Nanobody variants against an Imm-5-like domain-containing protein

The target is an Imm-5-like domain-containing protein, modelled with this sequence: MPSKLKIKIVDNKKLRAELDELYEKMSQEDLAKWSLLLAKHILDIVCIDYNSVDEIVEGFNTNELWQAGKARMHDVRQASFKTHKLARECESEIKKTALRAVGQAVASGHMREHAMVASDYAVKTIGLINSNDADAITCERQWQLKELKKFCR

The starting nanobody, numbered sequentially along its chain, is: EVQLVESGGGVVQPGGSLRLSCAASGFTLSEATMYWYRQAAGIERELIASITFRGKTNYVDSVKGRFTISRDNSENTMYLQMNSLRAEDTGLYYCAAGVSDSSTSGAFFYWGQGTLVTVSS

Computed backbone of the complex, before any changes:
Amino acid sequence: MPSKLKIKIVDNKKLRAELDELYEKMSQEDLAKWSLLLAKHILDIVCIDYNSVDEIVEGFNTNELWQAGKARMHDVRQASFKTHKLARECESEIKKTALRAVGQAVASGHMREHAMVASDYAVKTIGLINSNDADAITCERQWQLKELKKFCR
Amino acid sequence: EVQLVESGGGVVQPGGSLRLSCAASGFTLSEATMYWYRQAAGIERELIASITFRGKTNYVDSVKGRFTISRDNSENTMYLQMNSLRAEDTGLYYCAAGVSDSSTSGAFFYWGQGTLVTVSS
Repeated sequence: MPSKLKIKIVDNKKLRAELDELYEKMSQEDLAKWSLLLAKHILDIVCIDYNSVDEIVEGFNTNELWQAGKARMHDVRQASFKTHKLARECESEIKKTALRAVGQAVASGHMREHAMVASDYAVKTIGLINSNDADAITCERQWQLKELKKFCR
Repeated sequence: EVQLVESGGGVVQPGGSLRLSCAASGFTLSEATMYWYRQAAGIERELIASITFRGKTNYVDSVKGRFTISRDNSENTMYLQMNSLRAEDTGLYYCAAGVSDSSTSGAFFYWGQGTLVTVSS
């Protein structure tokens, strides 16, 4: 079933539709790998040094352990709650939105649809940075699509 | 290979001006959103300005009205004109590029190495 858009964003609808078609064919493990790449990408752009933030390090590590069959989906869900708490406490709307993308990416080990929600939050972050410029948003969706395609064989 | 090389940093008095350059190779500026970041000592790096491939600009409030981002596609170079410089503008200045092109194998985010700006009397 195609993913529903869970947040209001200015978007490249054609590219999101292409991403959604590819997403439907992907394993949850590959979507988790992809969504963690996406999270690191957006954290770099908003200048959050995630290696210095315990909740993010824990979230990434737990999701990676889940990918390897060494953690439960419950562990991933619990780790994602800590990242969402960071977002709620953040005063910067840009950084808050990026942290919401991270929380969703970590949660992809719980339910696969969180990977697409993470991708939508990343687009919202780019929109906040660039005043919803269509070119900047298109570049972000192109990046997301090209990275997801690397998992296809 | 993509490279971004900043230049133009230096020491300047408060109220003075500097122009930073970011020379790009491995892609054309018309294919990228370009960014300026800065990092003061003991503070996380922060985004301060961006310019899209159509020329739309954005600035954080702290530099708005004092800094101007621009580009020269014929020189494949982005600029940051910094006027009315203050002590708190001291730091390392980095350019970055979000490069995306449907004809390439990937869209990438690239960083320069940084150029130092010191504002002191």

None of these binders has been made or assayed, and all structures and binding effects are computed.

What happens when the binder's CDR2 takes S to F at position 50 and F to L at position 53? In the starting design, which is the first reference, S50 hydrogen bonds to target N130 and F53 rests against target D135. The variant is predicted to bind much more weakly, and its contacts cannot be modelled reliably. Phenylalanine cannot supply serine's hydrogen bond and may be too bulky here, though either change could contribute.

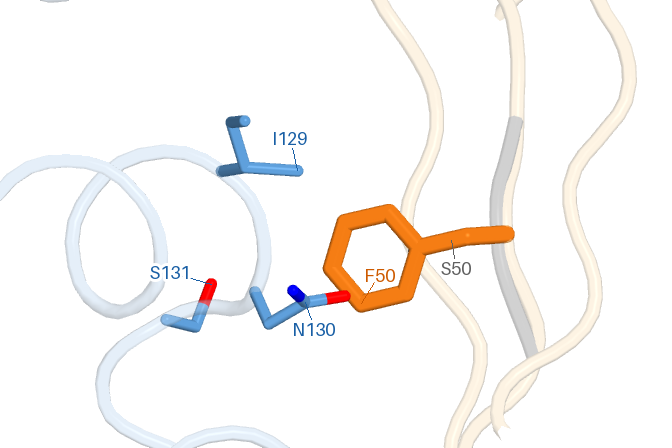
S to F at position 50, overlaid on the reference pose, with the old side chain gray, the new one orange and target I129, N130 and S131 blue. Throughout, dashed lines are the polar contacts of just the one model drawn; a bond that most other predictions lack is treated as absent in the text.

How does S to Y at position 50 fare alongside R to K at position 54? Binder S50 bonds to target N130, while R54, also in CDR2, forms a salt bridge with target D135. The predicted effect is strongly negative, with no dependable placement on the target. Lysine keeps the charge but has less reach, and tyrosine puts its hydroxyl on a large ring, so both may disturb the polar geometry.

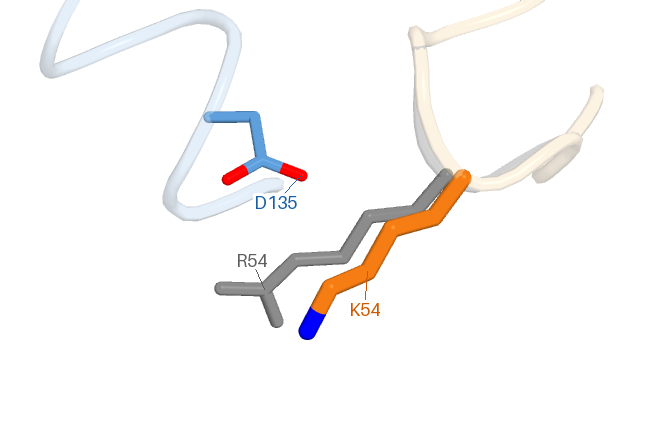
R to K at position 54 beside target D135, overlaid on the reference pose.

What follows from Y to T at position 35 in CDR1, with S to Y at position 102 in CDR3? Binder Y35 only grazes target I129 and N130, and S102 lightly brushes target K146. The pair is computed to be highly unfavorable. The resulting interface is uncertain, and such light original contacts do not explain the loss.

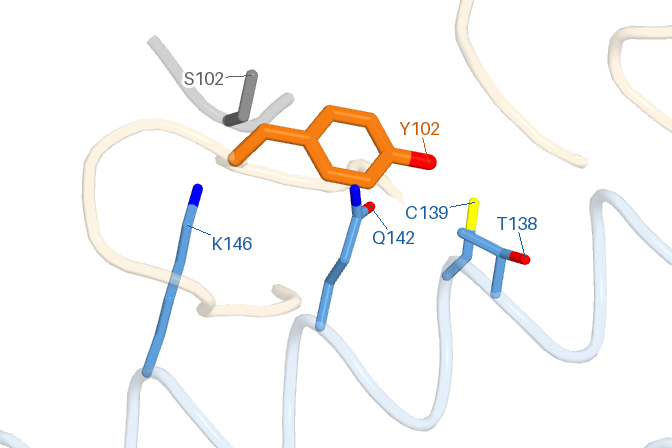
S to Y at position 102 near target T138, C139, Q142 and K146, superimposed on the reference pose.

What about Y to R at position 35 with S to T at position 100? Binder Y35 lies just within reach of target I129 and N130. In CDR3, S100 sits against target C139 and hydrogen bonds to target Q142. This variant is predicted to bind far more weakly and has no trustworthy pose. A new charge at 35 or an added methyl group at 100 may fit poorly.

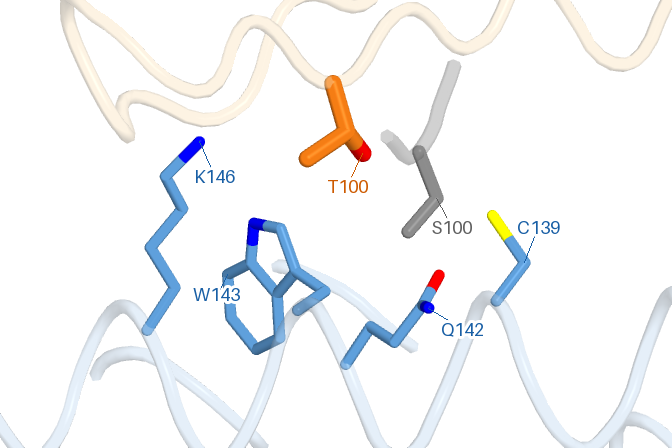
S to T at position 100, with target C139, Q142, W143 and K146.

How does the binder respond to Y to Q at position 35 and S to E at position 105? Its Y35 skims target I129 and N130, and S105 in CDR3 skims target K146. The predicted effect is large and negative. Glutamate could in principle pair with that lysine, but no reliable structure supports this. Every replacement of Y35 has accompanied a large loss, suggesting that the ring matters, although none isolates it.

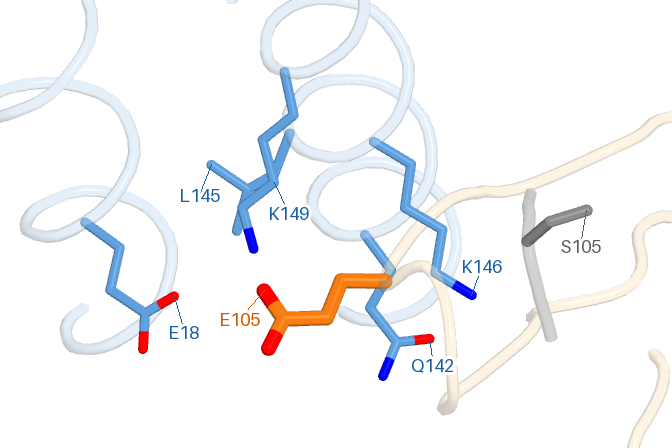
S to E at position 105, laid over the reference pose, with target E18, Q142, L145, K146 and K149.

What is the effect of Y to T at position 35 with N to W at position 58? Binder Y35 brushes target I129 and N130. In CDR2, N58 lies against target N130 and hydrogen bonds to its backbone and to target S131. The combination is computed to be very unfavorable, and its binding mode is unresolved. Tryptophan probably cannot reproduce the bonds of a compact amide, and losing Y35 may add to the cost.

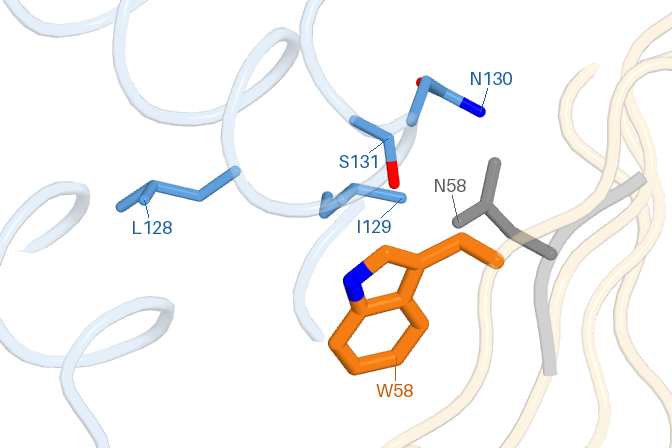
N to W at position 58, with target L128, I129, N130 and S131.

What does T to A at position 52 do alone? This CDR2 threonine rests on target D133. The variant is predicted to bind more weakly. Its new contacts are uncertain, but alanine is smaller and lacks a hydroxyl, which plausibly makes it a poorer neighbor for aspartate.

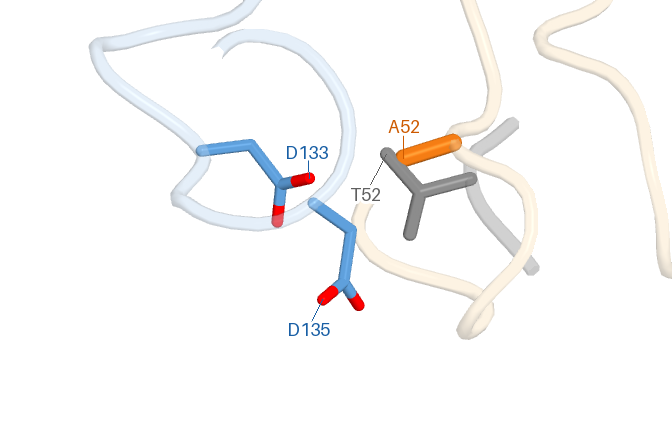
T to A at position 52, with target D133 and D135.

How do K to Y at position 56 and N to A at position 58 act together? In the binder's CDR2, K56 bonds to the backbone of target S131 and lies along target D133, while N58 bonds to target N130 and S131. Their predicted effect is strongly negative, and no clear pose emerges. Replacing both residues may remove too much hydrogen bonding to this stretch of the target.

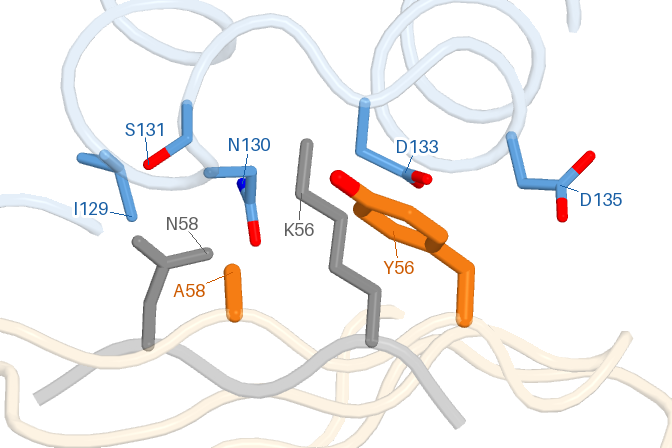
N to A at position 58 and K to Y at position 56, with target I129, N130, S131, D133 and D135.

What comes of G to T at position 106? This CDR3 glycine makes only glancing contact with target K146. The change is computed to be unfavorable, and the complex cannot be modelled with confidence. The contacts offer no explanation, though a branched residue may alter the loop's shape in this particular sequence.

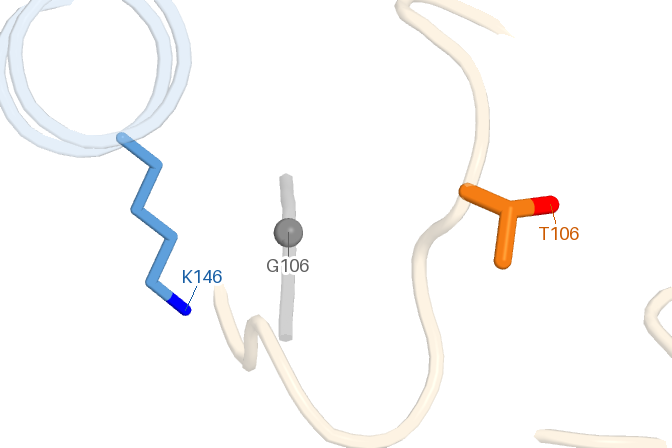
G to T at position 106 near target K146, overlaid on the reference pose.

And what of S to G at position 105, next door? Binder S105 also just reaches target K146. The predicted effect is negative, with the binder's placement left in doubt. Little direct contact is at stake, so added flexibility in the starting version of CDR3 is one possible cause.

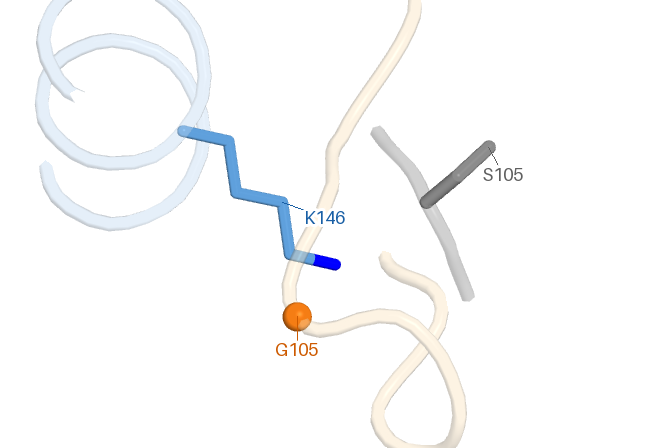
S to G at position 105 near target K146, superimposed on the reference pose.

How does G to L at position 98 affect the design? This glycine, early in CDR3, makes slight contact with target C139. The leucine variant is predicted to bind more weakly. No dependable structure shows why, but there may be little room for a side chain so near the target helix.

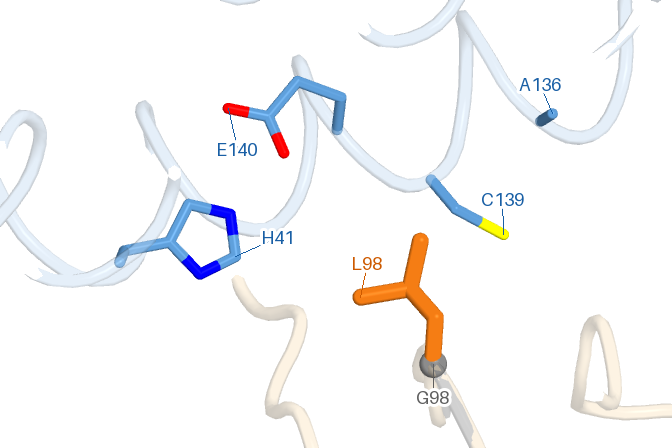
G to L at position 98, laid over the reference pose, with target H41, A136, C139 and E140.

What if CDR3 takes S to M at position 100, D to T at position 101 and G to M at position 106? Binder S100 contacts target C139 and bonds to target Q142. The backbone of binder D101 bonds to target K146, which G106 grazes. The set is computed to be strongly unfavorable, leaving the interface undefined. Loss of the serine hydroxyl is a plausible cause, though the effects cannot be separated.

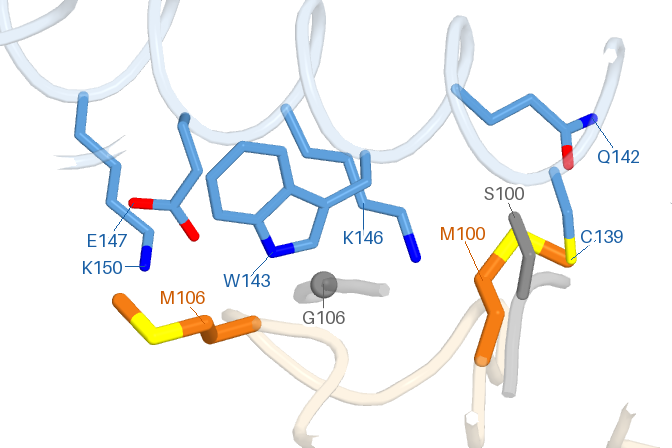
S to M at position 100 and G to M at position 106, with target C139, Q142, W143, K146, E147 and K150.

What results from K to H at position 56 with G to Y at position 106? Binder K56 bonds to the backbone of target S131 and rests on target D133, while G106 hardly reaches target K146. This variant is predicted to bind much more tightly and becomes the reference, carrying both changes forward.

Binder H56 only brushes target D133, but Y106 lies against target K146 and K149, whose long aliphatic stems can suit an aromatic ring. Elsewhere, binder Y35 gains a hydrogen bond to target N130, T52 gains one to target D133, and A107 settles against target C139. The bonds from binder N58 to the target N130 backbone and from binder D101 to target K146 disappear. The gain may reflect this broader reseating, and neither change can take sole credit.

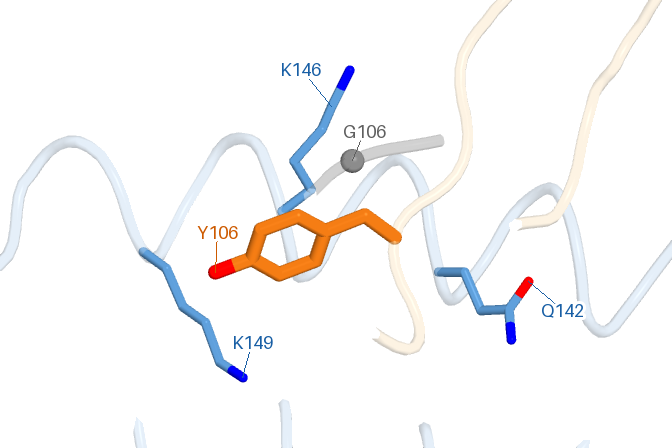
G to Y at position 106 with target Q142, K146 and K149, the earlier binder overlaid on the variant's pose.

What does F to Y at position 109 do to this reference? The CDR3 phenylalanine lies against target I45. The predicted effect is positive, and the variant becomes the reference. Binder Y109 contacts target H41, I45, C139 and W143 and hydrogen bonds to target E140. Tyrosine probably suits this site because its ring keeps the hydrophobic contact while its hydroxyl reaches a carboxylate.

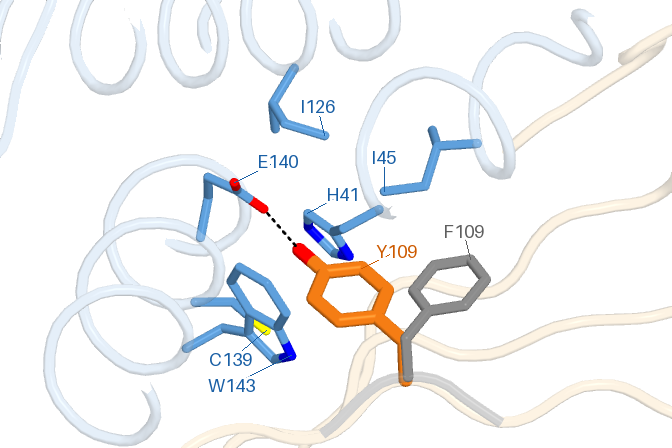
F to Y at position 109, with target H41, I45, I126, C139, E140 and W143.

How does G to F at position 98 fare? The binder's glycine has only marginal contact with target C139. The change is computed to be highly unfavorable, and no reliable complex is obtained. Together with the leucine result, this suggests that the position lacks room for bulk or needs glycine's backbone freedom.

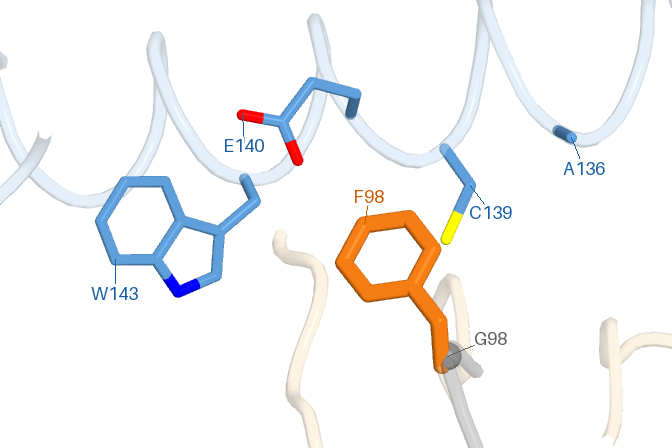
G to F at position 98, overlaid on the reference pose, with target A136, C139, E140 and W143.

What is the combined effect of F to I at position 53, S to G at position 105 and Y to F at position 109? Binder F53 rests on target D135, S105 now grazes target Q142, and Y109 bonds to target E140 amid its ring contacts. Predicted binding is about the same, so the reference stays. Binder I53 and G105 keep their predecessors' contacts, while F109 retains only target I45. Since tyrosine at 109 is favored in isolation, the other changes may together offset its loss.

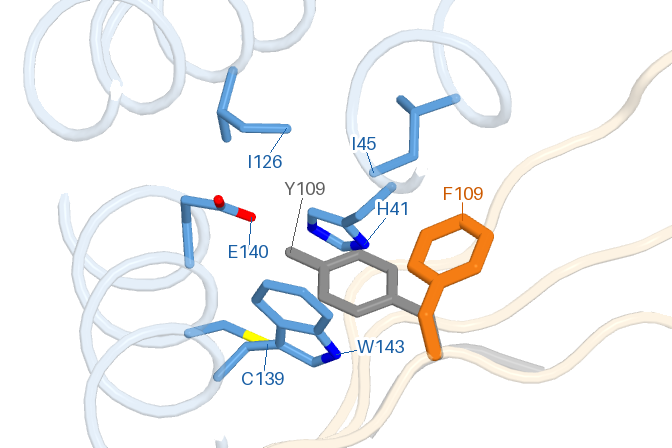
Y to F at position 109, with target H41, I45, I126, C139, E140 and W143.

What happens when F to I at position 53 and S to G at position 105 come with Y to T at position 106? Binder F53 contacts target D135, S105 brushes target Q142, and Y106 lies against target K146 and K149. The variant is predicted to bind more tightly, and all three changes are kept. Binder I53 still meets target D135, G105 skims target Q142, and T106 just reaches target Q142 and K146. These contacts do not explain the gain. G105 and T106 are each computed to be unfavorable alone in the starting design, so their effects probably depend on the surrounding sequence.

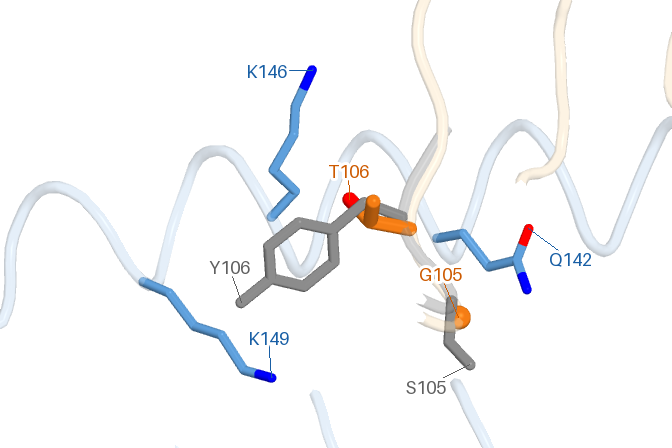
Y to T at position 106 and S to G at position 105, with target Q142, K146 and K149.

That variant is the best overall. It differs from the start by carrying I53, H56, G105, T106 and Y109, has a confidently modelled interface, and is predicted to bind much more tightly than the starting design: EVQLVESGGGVVQPGGSLRLSCAASGFTLSEATMYWYRQAAGIERELIASITIRGHTNYVDSVKGRFTISRDNSENTMYLQMNSLRAEDTGLYYCAAGVSDSSTGTAFYYWGQGTLVTVSS

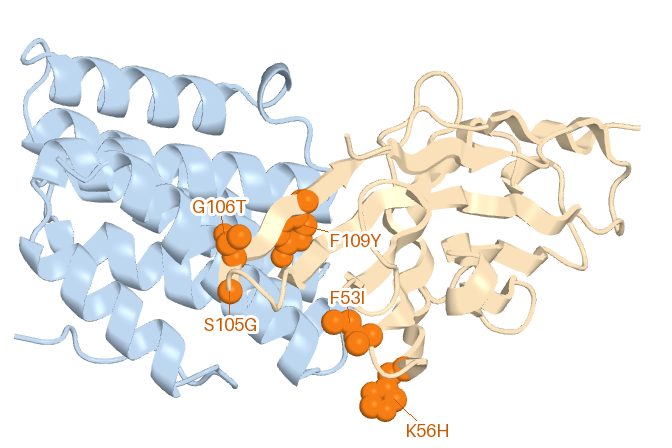
The whole final complex, with the target pale blue, the binder pale orange and the side chains that differ from the start as orange spheres.

Against this target, the predictions favor tyrosine at binder position 109, with its ring among target H41, I45, C139 and W143 and its hydroxyl bonded to target E140. This is the only gain traced to a single change. Nearby, they favor small residues along the target helix, with binder S100 bonding to target Q142 and A107 fitting against target C139, Q142 and W143. Larger binder residues surround this patch: F108 meets target K146, and framework Y37, R45 and W111 cover target D44, I45 and C47.

Around target N130, S131 and D133, the favored design keeps compact polar side chains at binder S50, T52 and N58. Binder Y35 also bonds to target N130 and joins L47 against target I129, while target D135 meets a hydrophobic residue at binder position 53 and an arginine at 54.

The predictions disfavor bulk at binder position 98 and alanine at 52. Less certainly, because these come with other changes, they disfavor aromatic rings at 50 and replacement of Y35, N58 or S100. Positions 105 and 106 show no fixed preference and are best judged together with the rest of the binder.